Side-chain changes in a nanobody modelled against a Hexamita inflata LSM protein

The target was an LSM domain-containing protein from Hexamita inflata, possibly a single domain of it: MKLLSFLQGLKNQRVKIELKSHYVIEGTVSNVDAYMNVFLLNATIFNNGNELQKVDTIAIRGSTIADVQFSDDFNVDLYLSKAYSKEQAKQK

The starting nanobody, numbered sequentially rather than by an antibody scheme: QVQLQESGGGLVQAGGSLRLSCAASGNTDSIDITGWYRQAPGKEREFVAGIAPDMRFSADSVKGRFTISRDNAKNTVYLQMNSLKPEDTAVYYCAADTDSNVPAYWGQGTQVTVSS

A model of the two together, with the target as the first chain:
Amino acid sequence: MKLLSFLQGLKNQRVKIELKSHYVIEGTVSNVDAYMNVFLLNATIFNNGNELQKVDTIAIRGSTIADVQFSDDFNVDLYLSKAYSKEQAKQK
Amino acid sequence: QVQLQESGGGLVQAGGSLRLSCAASGNTDSIDITGWYRQAPGKEREFVAGIAPDMRFSADSVKGRFTISRDNAKNTVYLQMNSLKPEDTAVYYCAADTDSNVPAYWGQGTQVTVSS
Repeated sequence: MKLLSFLQGLKNQRVKIELKSHYVIEGTVSNVDAYMNVFLLNATIFNNGNELQKVDTIAIRGSTIADVQFSDDFNVDLYLSKAYSKEQAKQK
Repeated sequence: QVQLQESGGGLVQAGGSLRLSCAASGNTDSIDITGWYRQAPGKEREFVAGIAPDMRFSADSVKGRFTISRDNAKNTVYLQMNSLKPEDTAVYYCAADTDSNVPAYWGQGTQVTVSS
């Protein structure tokens, strides 16, 4: 499994992203581009648990991301199996 | 070829802690992402946590309780499980994906049982 493909599969999912700087950004993934930029809609930015601001859109460089948390109703295992199979040979 | 061996499972009371280990052998340099999955009886397997070189992933249900880490010298990924609850009872599987065109490699699983 490729990290980029994993992140791209989060499209339309609500996520919490903790940056290496320890800021937390919660929003809905609208796109993940080939350079691992993660685009969020309706995002809220937190520091130390305190809401700093809300923004309609934000782009986050993948290299600044430390942790990604997603809701329990998203079955990441099922998605990963499906996406991985599609990228590999169908049978074999 | 990658082989994975889980260890560290067992019986523990609610509120307790366990540390699971996933030791990798074989062509370990090809591993891109290593993750922990769990399956309770009668339920589908679910993702718990994962680790890539510079990024970690976790399910919301384990936030703040479970921590994934890696010791590159031992080719081992750990899952530290704190504040365990009966609903964490499951078989825990380690899985590793490589940059090749093959399915993920899976361990045989280790049982975690949390009693109330």

All structures and binding effects here are model predictions, and experiments might show something different.

Variant 1, R56I+V102Y: predicted binding deteriorated versus the starting design, which served as the initial reference. In CDR2, isoleucine kept the arginine's backbone hydrogen bonds to target A66 and V68 and added packing against target D67. CDR3 position 102 had no stable contact with either side chain. These contacts did not explain the loss.

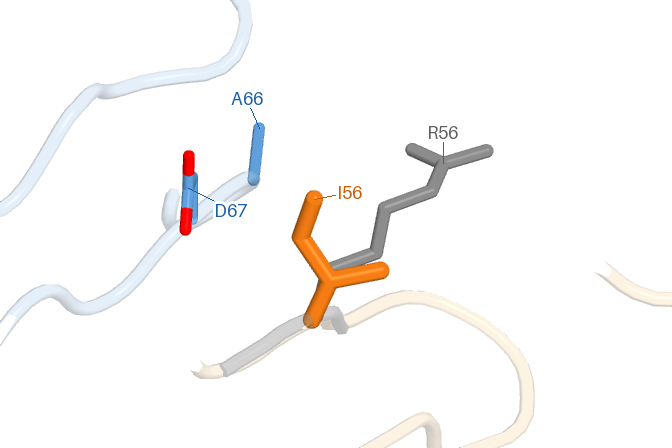
R56I beside target A66 and D67, with the old side chain in gray, the new one in orange and target residues in blue. Here and below, any dashes link polar atoms that lie close in one sampled model; the discussion ignores those that don't recur across predictions.

The predicted binding outcome for F57Y+A59S+D97F, compared with the reference, was a large loss. Binder F57, in CDR2, had rested among target L3, F6, L7, V68 and F70, and the variant could not be placed reliably on the target. A hydroxyl may have been costly in such nonpolar surroundings, although the changes at neighbouring A59 and at D97 in CDR3 could also have contributed.

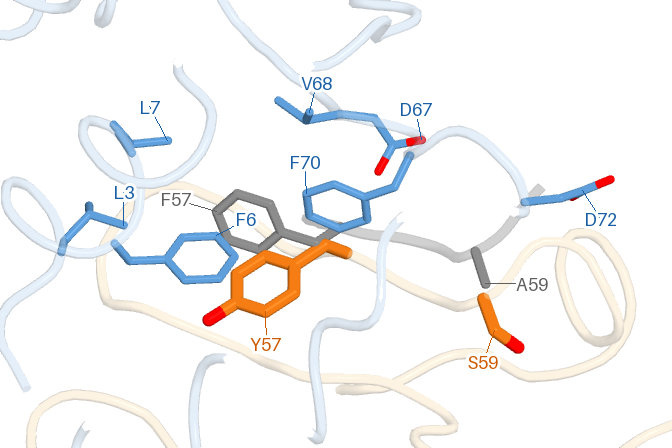
F57Y and A59S with target L3, F6, L7, V68, F70 and D72.

F57G appeared severely detrimental to modelled binding. This single change removed the ring that had touched five hydrophobic target residues, and no credible binding arrangement remained. Glycine probably left that patch uncovered, and may also have loosened the CDR2 backbone where it paired with the target strand.

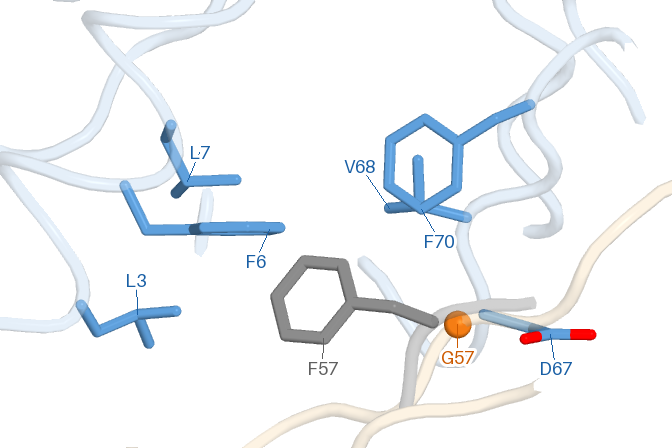
F57G among target L3, F6, L7, V68 and F70.

In the D32P+F57V+S100N variant, predicted recognition of the target was far poorer. Binder D32 in CDR1 had only grazed the target's first three residues, and S100 in CDR3 had made no lasting contact. The model found no dependable placement. Valine may have been too short to replace the ring at binder position 57, but its effect could not be separated from the others.

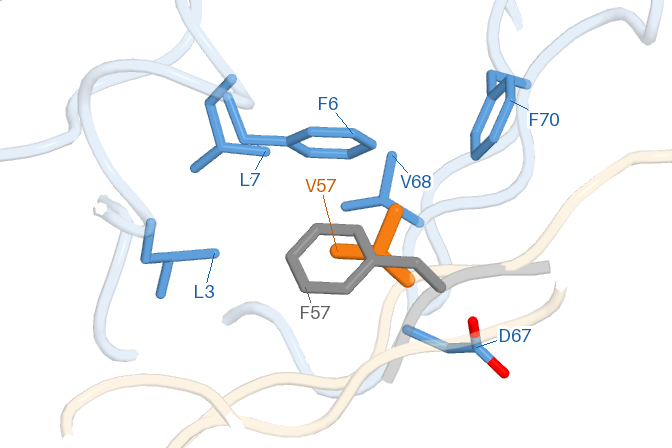
F57V facing target L3, F6, L7, V68 and F70.

Variant 5, S58R+S100N+V102R: predicted binding held steady versus the reference. In CDR2, R58 preserved the serine's backbone bonds to target V68 and F70, adding a salt bridge to target D67 and a hydrogen bond to target Q69. In CDR3, N100 brushed target K2 and R102 found no regular partner. The binder shifted on the target, and the added polar contacts brought no net benefit.

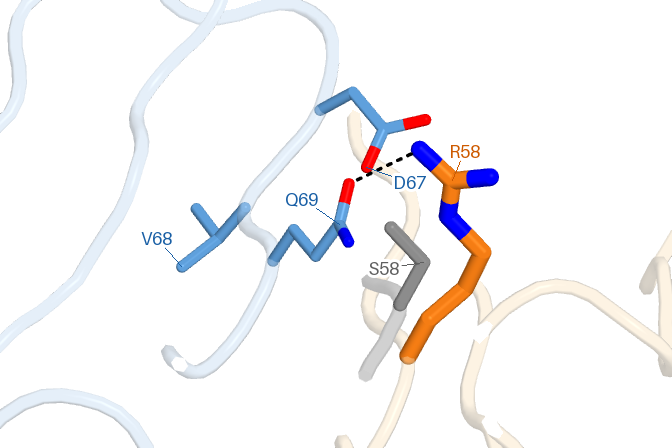
S58R alongside target D67, V68 and Q69.

For I33T+R56K, the computed outcome against the reference was a large loss of binding. Binder I33, in CDR1, had leaned on target L3, while binder R56 had bonded through its backbone. The variant had no reliable bound position. Since lysine could offer the same backbone and charge, lost hydrophobic contact at position 33 was a plausible cause, though neither change was tested alone.

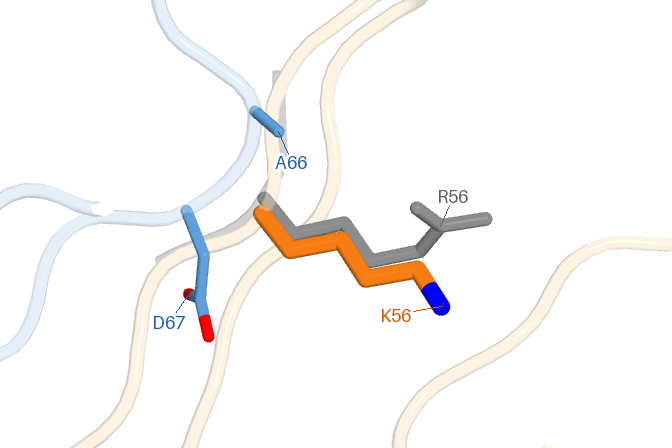
R56K near target A66 and D67.

S58L+A59Y+S100W appeared inconsequential for predicted binding. Binder L58 retained the backbone pairing. Where alanine had hardly reached the target, Y59 in CDR2 lay against target F70 and V76 and hydrogen-bonded to the backbone of target F74 and V76. Binder W100 met target K2. However, framework F47 lost target F70 and framework D60 lost target Q69, which may have cancelled the gains.

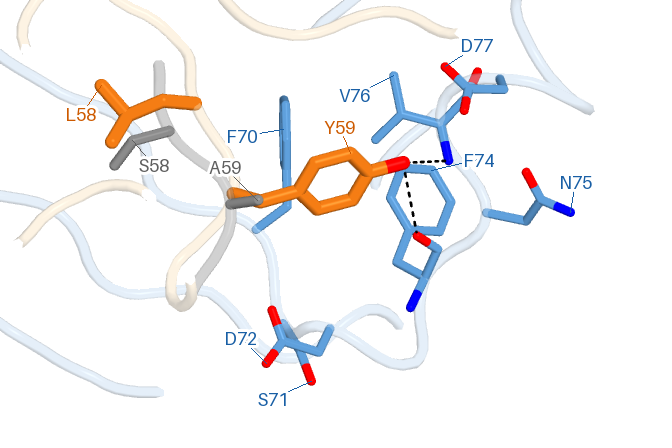
A59Y and S58L with the target stretch from F70 to D77.

In the F57M+S58T variant, modelled recognition of the target was essentially intact. Methionine kept only target L3 and F6 from the ring's partners, and threonine kept the backbone bond to target V68 but not F70. A long, flexible, nonpolar side chain therefore seemed an adequate substitute at binder position 57, at least beside T58.

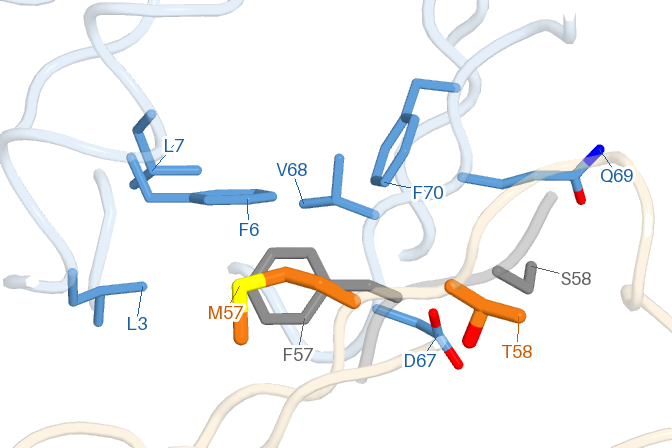
F57M and S58T with target L3, F6, L7, V68 and F70.

Variant 9, S58H: predicted binding improved over the reference. Histidine maintained the backbone bonds to target V68 and F70 and added a hydrogen bond to target D67. Elsewhere, binder R45 reached target D77 and binder D54 formed a salt bridge with target K20. A compact hydrogen-bond donor may have suited the acidic strand residue, but reaching it was probably not the whole explanation, since arginine had also done so in a variant that gained nothing. S58H was carried forward in the new reference.

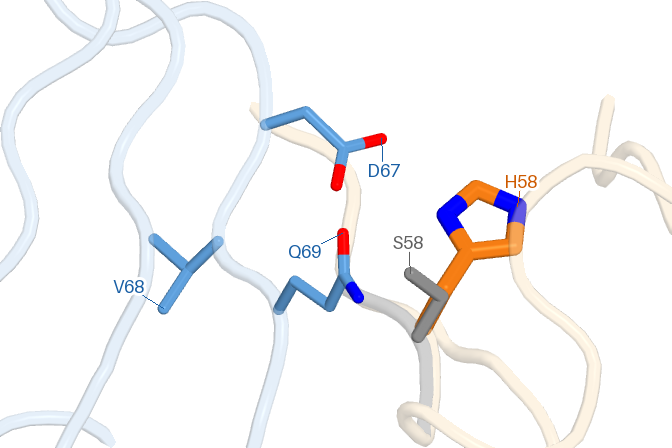
S58H next to target D67, V68 and Q69.

The predicted binding outcome for R56T+S100D, with the S58H reference as the point of comparison, was a gain. Binder T56 kept the strand pairing and added hydrogen bonds to target D67 and the backbone of target A66, as suits a hydroxyl held close to the main chain. In CDR3, where serine had only skimmed target K2, D100 bonded to that residue's backbone and to target S5. Binder D32 and D97 lost polar links to target K2, and binder Y37 lost its packing on target D77. Either change could have driven the gain, and both entered the reference.

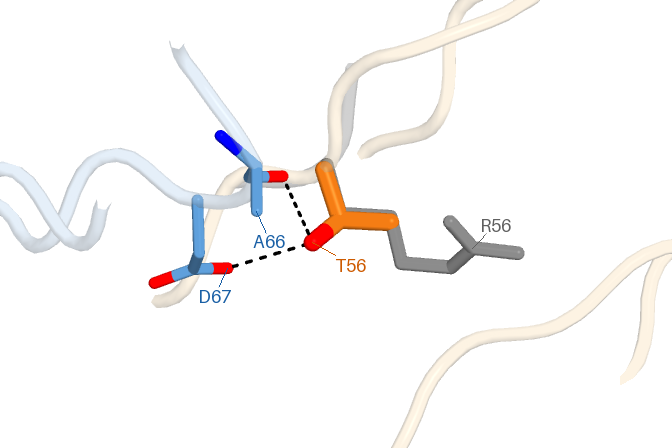
R56T beside target A66 and D67.

N101D appeared detrimental to computed binding. This CDR3 asparagine had no consistent target contact, and the aspartate only just reached target K82. Meanwhile, binder D100 lost its bond to the backbone of target K2. A third consecutive acidic residue may have disturbed the loop, although the loss of asparagine itself could equally have mattered.

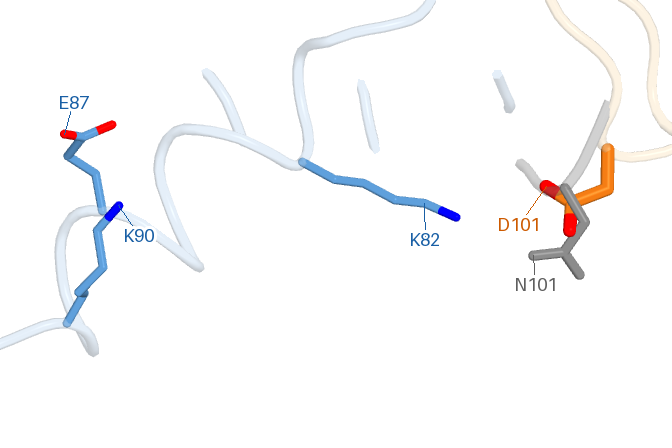
N101D with target K82, E87 and K90.

In the D100W variant, predicted recognition of the target was poorer. The CDR3 aspartate's hydrogen bonds to target S5 and the K2 backbone gave way to tryptophan packing against target L80. A carboxylate can accept hydrogen bonds near the start of a helix, and the new hydrophobic contact apparently did not compensate for losing them.

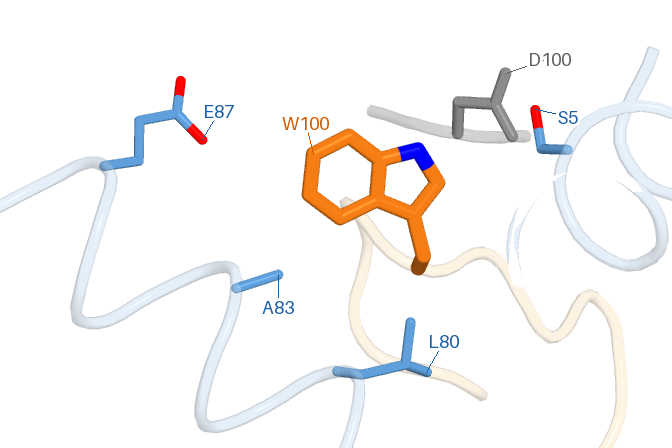
D100W with target S5, L80, A83 and E87, the old binder being superimposed on the new pose.

Variant 13, D32L+N101K: predicted binding deteriorated sharply versus the reference. In CDR1, D32 had by now settled against target K2 and bonded to the backbone of target L3, whereas leucine touched only target M1. Binder K101 grazed target Y84, and binder D100 again lost its bond to target K2. Weaker polar anchoring of the target's N-terminus was a likely reason, with either change possibly responsible.

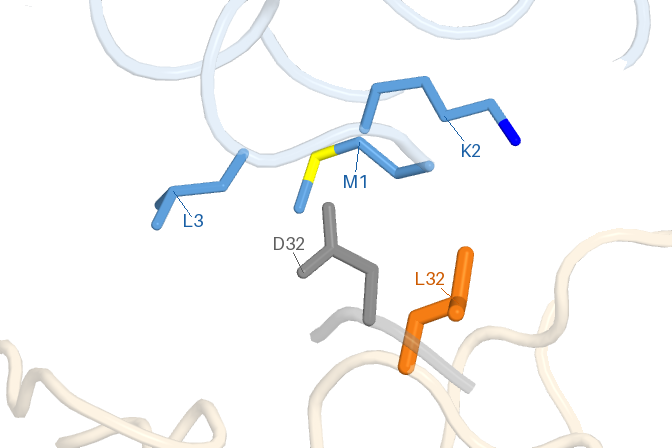
D32L at target M1, K2 and L3.

Set against the reference, the modelled binding outcome for D97Q+T98Y was a wash. In CDR3, Q97 still lay against target M1 and bonded to its backbone, now through its own main chain. Binder Y98 remained as peripheral as the threonine, and binder D32 gained packing on target L3. The negative charge at binder position 97 thus seemed dispensable.

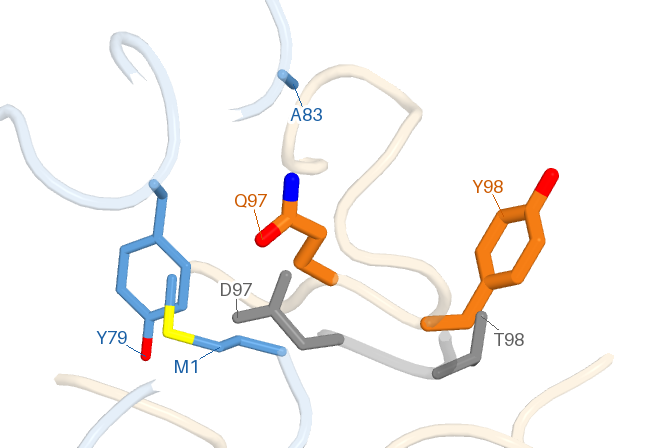
D97Q and T98Y with target M1, Y79 and A83.

N101S+P103L appeared harmful to predicted binding. Neither original CDR3 residue had held a target contact. Binder S101 gained a backbone hydrogen bond with target K2, L103 stayed unengaged, and binder W106 met target Y84. The bond from binder D100 to target K2 disappeared once more, suggesting an unfavourable rearrangement of the loop.

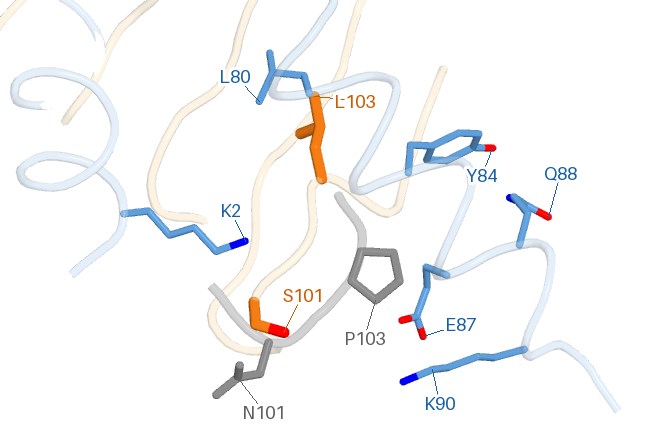
P103L and N101S with target K2, L80, Y84 and E87.

In the F57Y+D99V variant, computed recognition of the target was much poorer. Binder Y57 touched the same five hydrophobic residues as phenylalanine, so any penalty there may have come from burying its hydroxyl. In CDR3, V99 lost the aspartate's backbone bond to target M1 and merely brushed target K2, while binder D100 lost its bond to that lysine. The damage could have arisen in either loop.

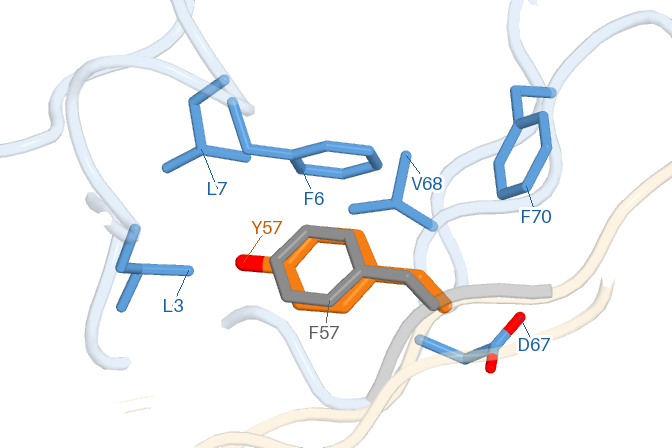
F57Y amid target L3, F6, L7, V68 and F70.

Variant 17, D97Y+V102S+P103A: predicted binding improved over the reference. In CDR3, Y97 gave up the aspartate's contacts with target M1, instead packing against target K2 and L80 and hydrogen-bonding to target D77. Binder S102 scarcely touched the target, and A103 had no stable contact. The binder shifted, so that its D32 and I33 gained contacts with target K2 and its Y37 bonded to target D77, while some packing on target F6, L7 and S71 was lost. Tyrosine plausibly helped by spanning two helical segments, though the two smaller side chains may have allowed the shift. All three changes joined the reference.

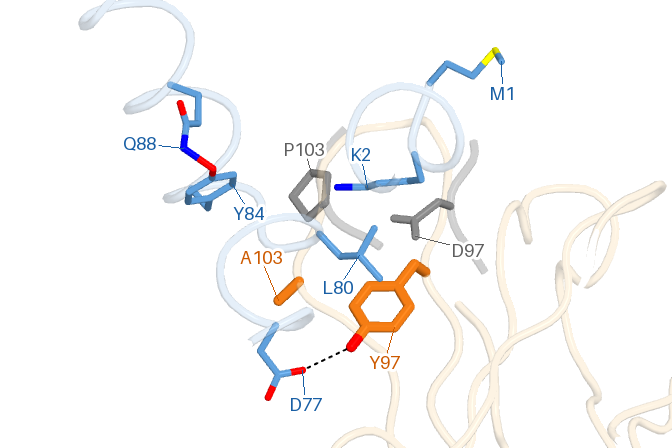
D97Y and P103A with target M1, K2, D77, L80 and Y84.

The predicted binding outcome for A59Y, relative to this updated reference, was a large loss. The CDR2 alanine had rested on target F70. Tyrosine extended to target S71, D72 and V76 and bonded to the backbone of target F74, but binder F47 lost target F6 and binder Y97 lost target K2. Its bulk may have displaced more useful contacts. The same change had been tolerated earlier with S58L+S100W, so its cost seemed to depend on the surrounding residues.

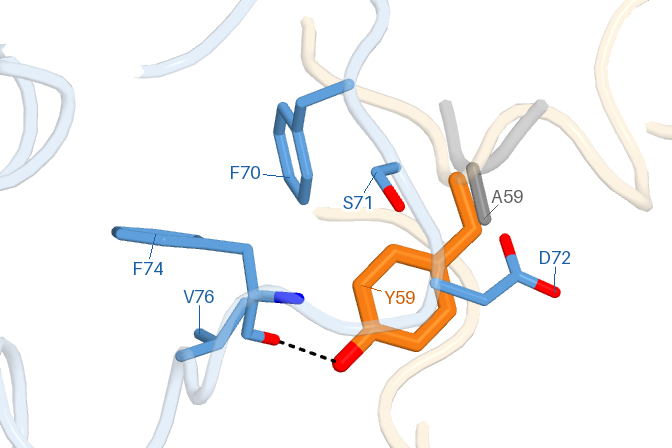
A59Y against target F70, S71, D72, F74 and V76.

D99Q+N101W appeared strongly detrimental to modelled binding. Both CDR3 positions had been marginal at the interface. Binder Q99 now formed a backbone bond with target M1, and binder W101 lay against target M1 and A83. However, binder I33 lost target K2 and binder Y37 lost its hydrogen bond to target D77. The loop's new contacts may have come at the expense of the wider fit.

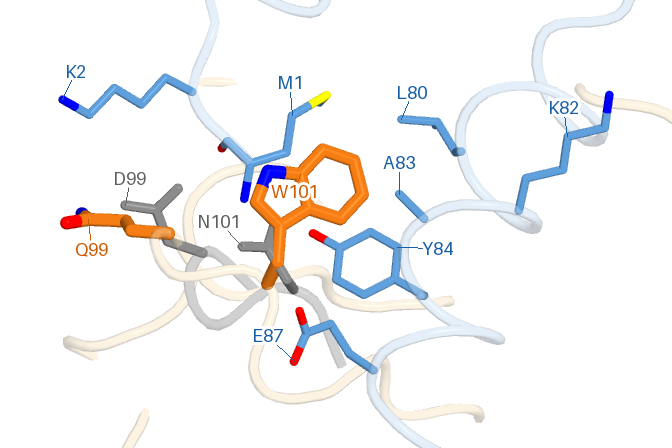
N101W and D99Q with target M1, K2, L80, A83 and Y84.

The best design overall carried R56T+S58H+D97Y+S100D+V102S+P103A. It was predicted to bind far better than the starting nanobody, with a confidently modelled interface.

Its sequence: QVQLQESGGGLVQAGGSLRLSCAASGNTDSIDITGWYRQAPGKEREFVAGIAPDMTFHADSVKGRFTISRDNAKNTVYLQMNSLKPEDTAVYYCAAYTDDNSAAYWGQGTQVTVSS

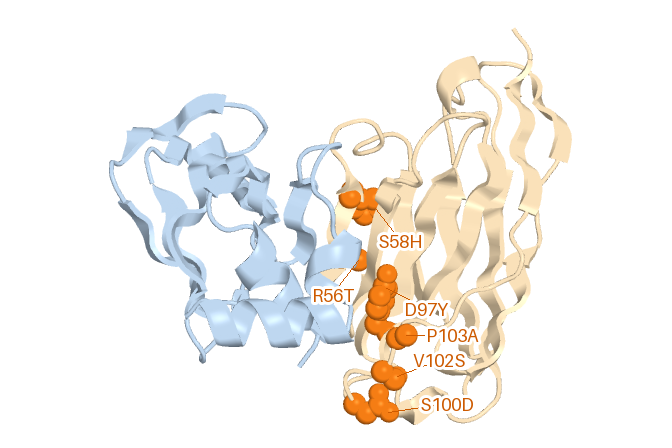
The whole final complex, with the target in pale blue, the binder in pale orange and side chains that differ from the start as orange spheres.

Overall, the predictions favoured a binder whose backbone at positions 56, 58 and 60 paired with target A66, V68 and F70. Along that strand they preferred compact hydrogen-bond donors facing target D67: histidine at 58, which helped alone, and threonine at 56, which arrived together with D100. Binder position 57 called for a sizeable nonpolar side chain, phenylalanine or possibly methionine, with binder F47, A52 and M55 covering more of the same hydrophobic surface.

At the target's helices, the predictions favoured keeping binder D32 and I33 beside the N-terminus. They also favoured tyrosine at binder position 97, introduced with small residues at 102 and 103, which joined framework Y37 and R45 around target D77. Aspartate was preferred to tryptophan at binder position 100, although its hydrogen bonds were not among the final design's main contacts.

The predictions argued against glycine at binder position 57 and, on evidence from combined changes only, against valine or tyrosine there and against replacing binder D99. They also disfavoured tyrosine at binder position 59 in the final background, and every variant that replaced binder N101 fared worse. Additional contacts often failed to improve predicted binding when established ones were lost along the way.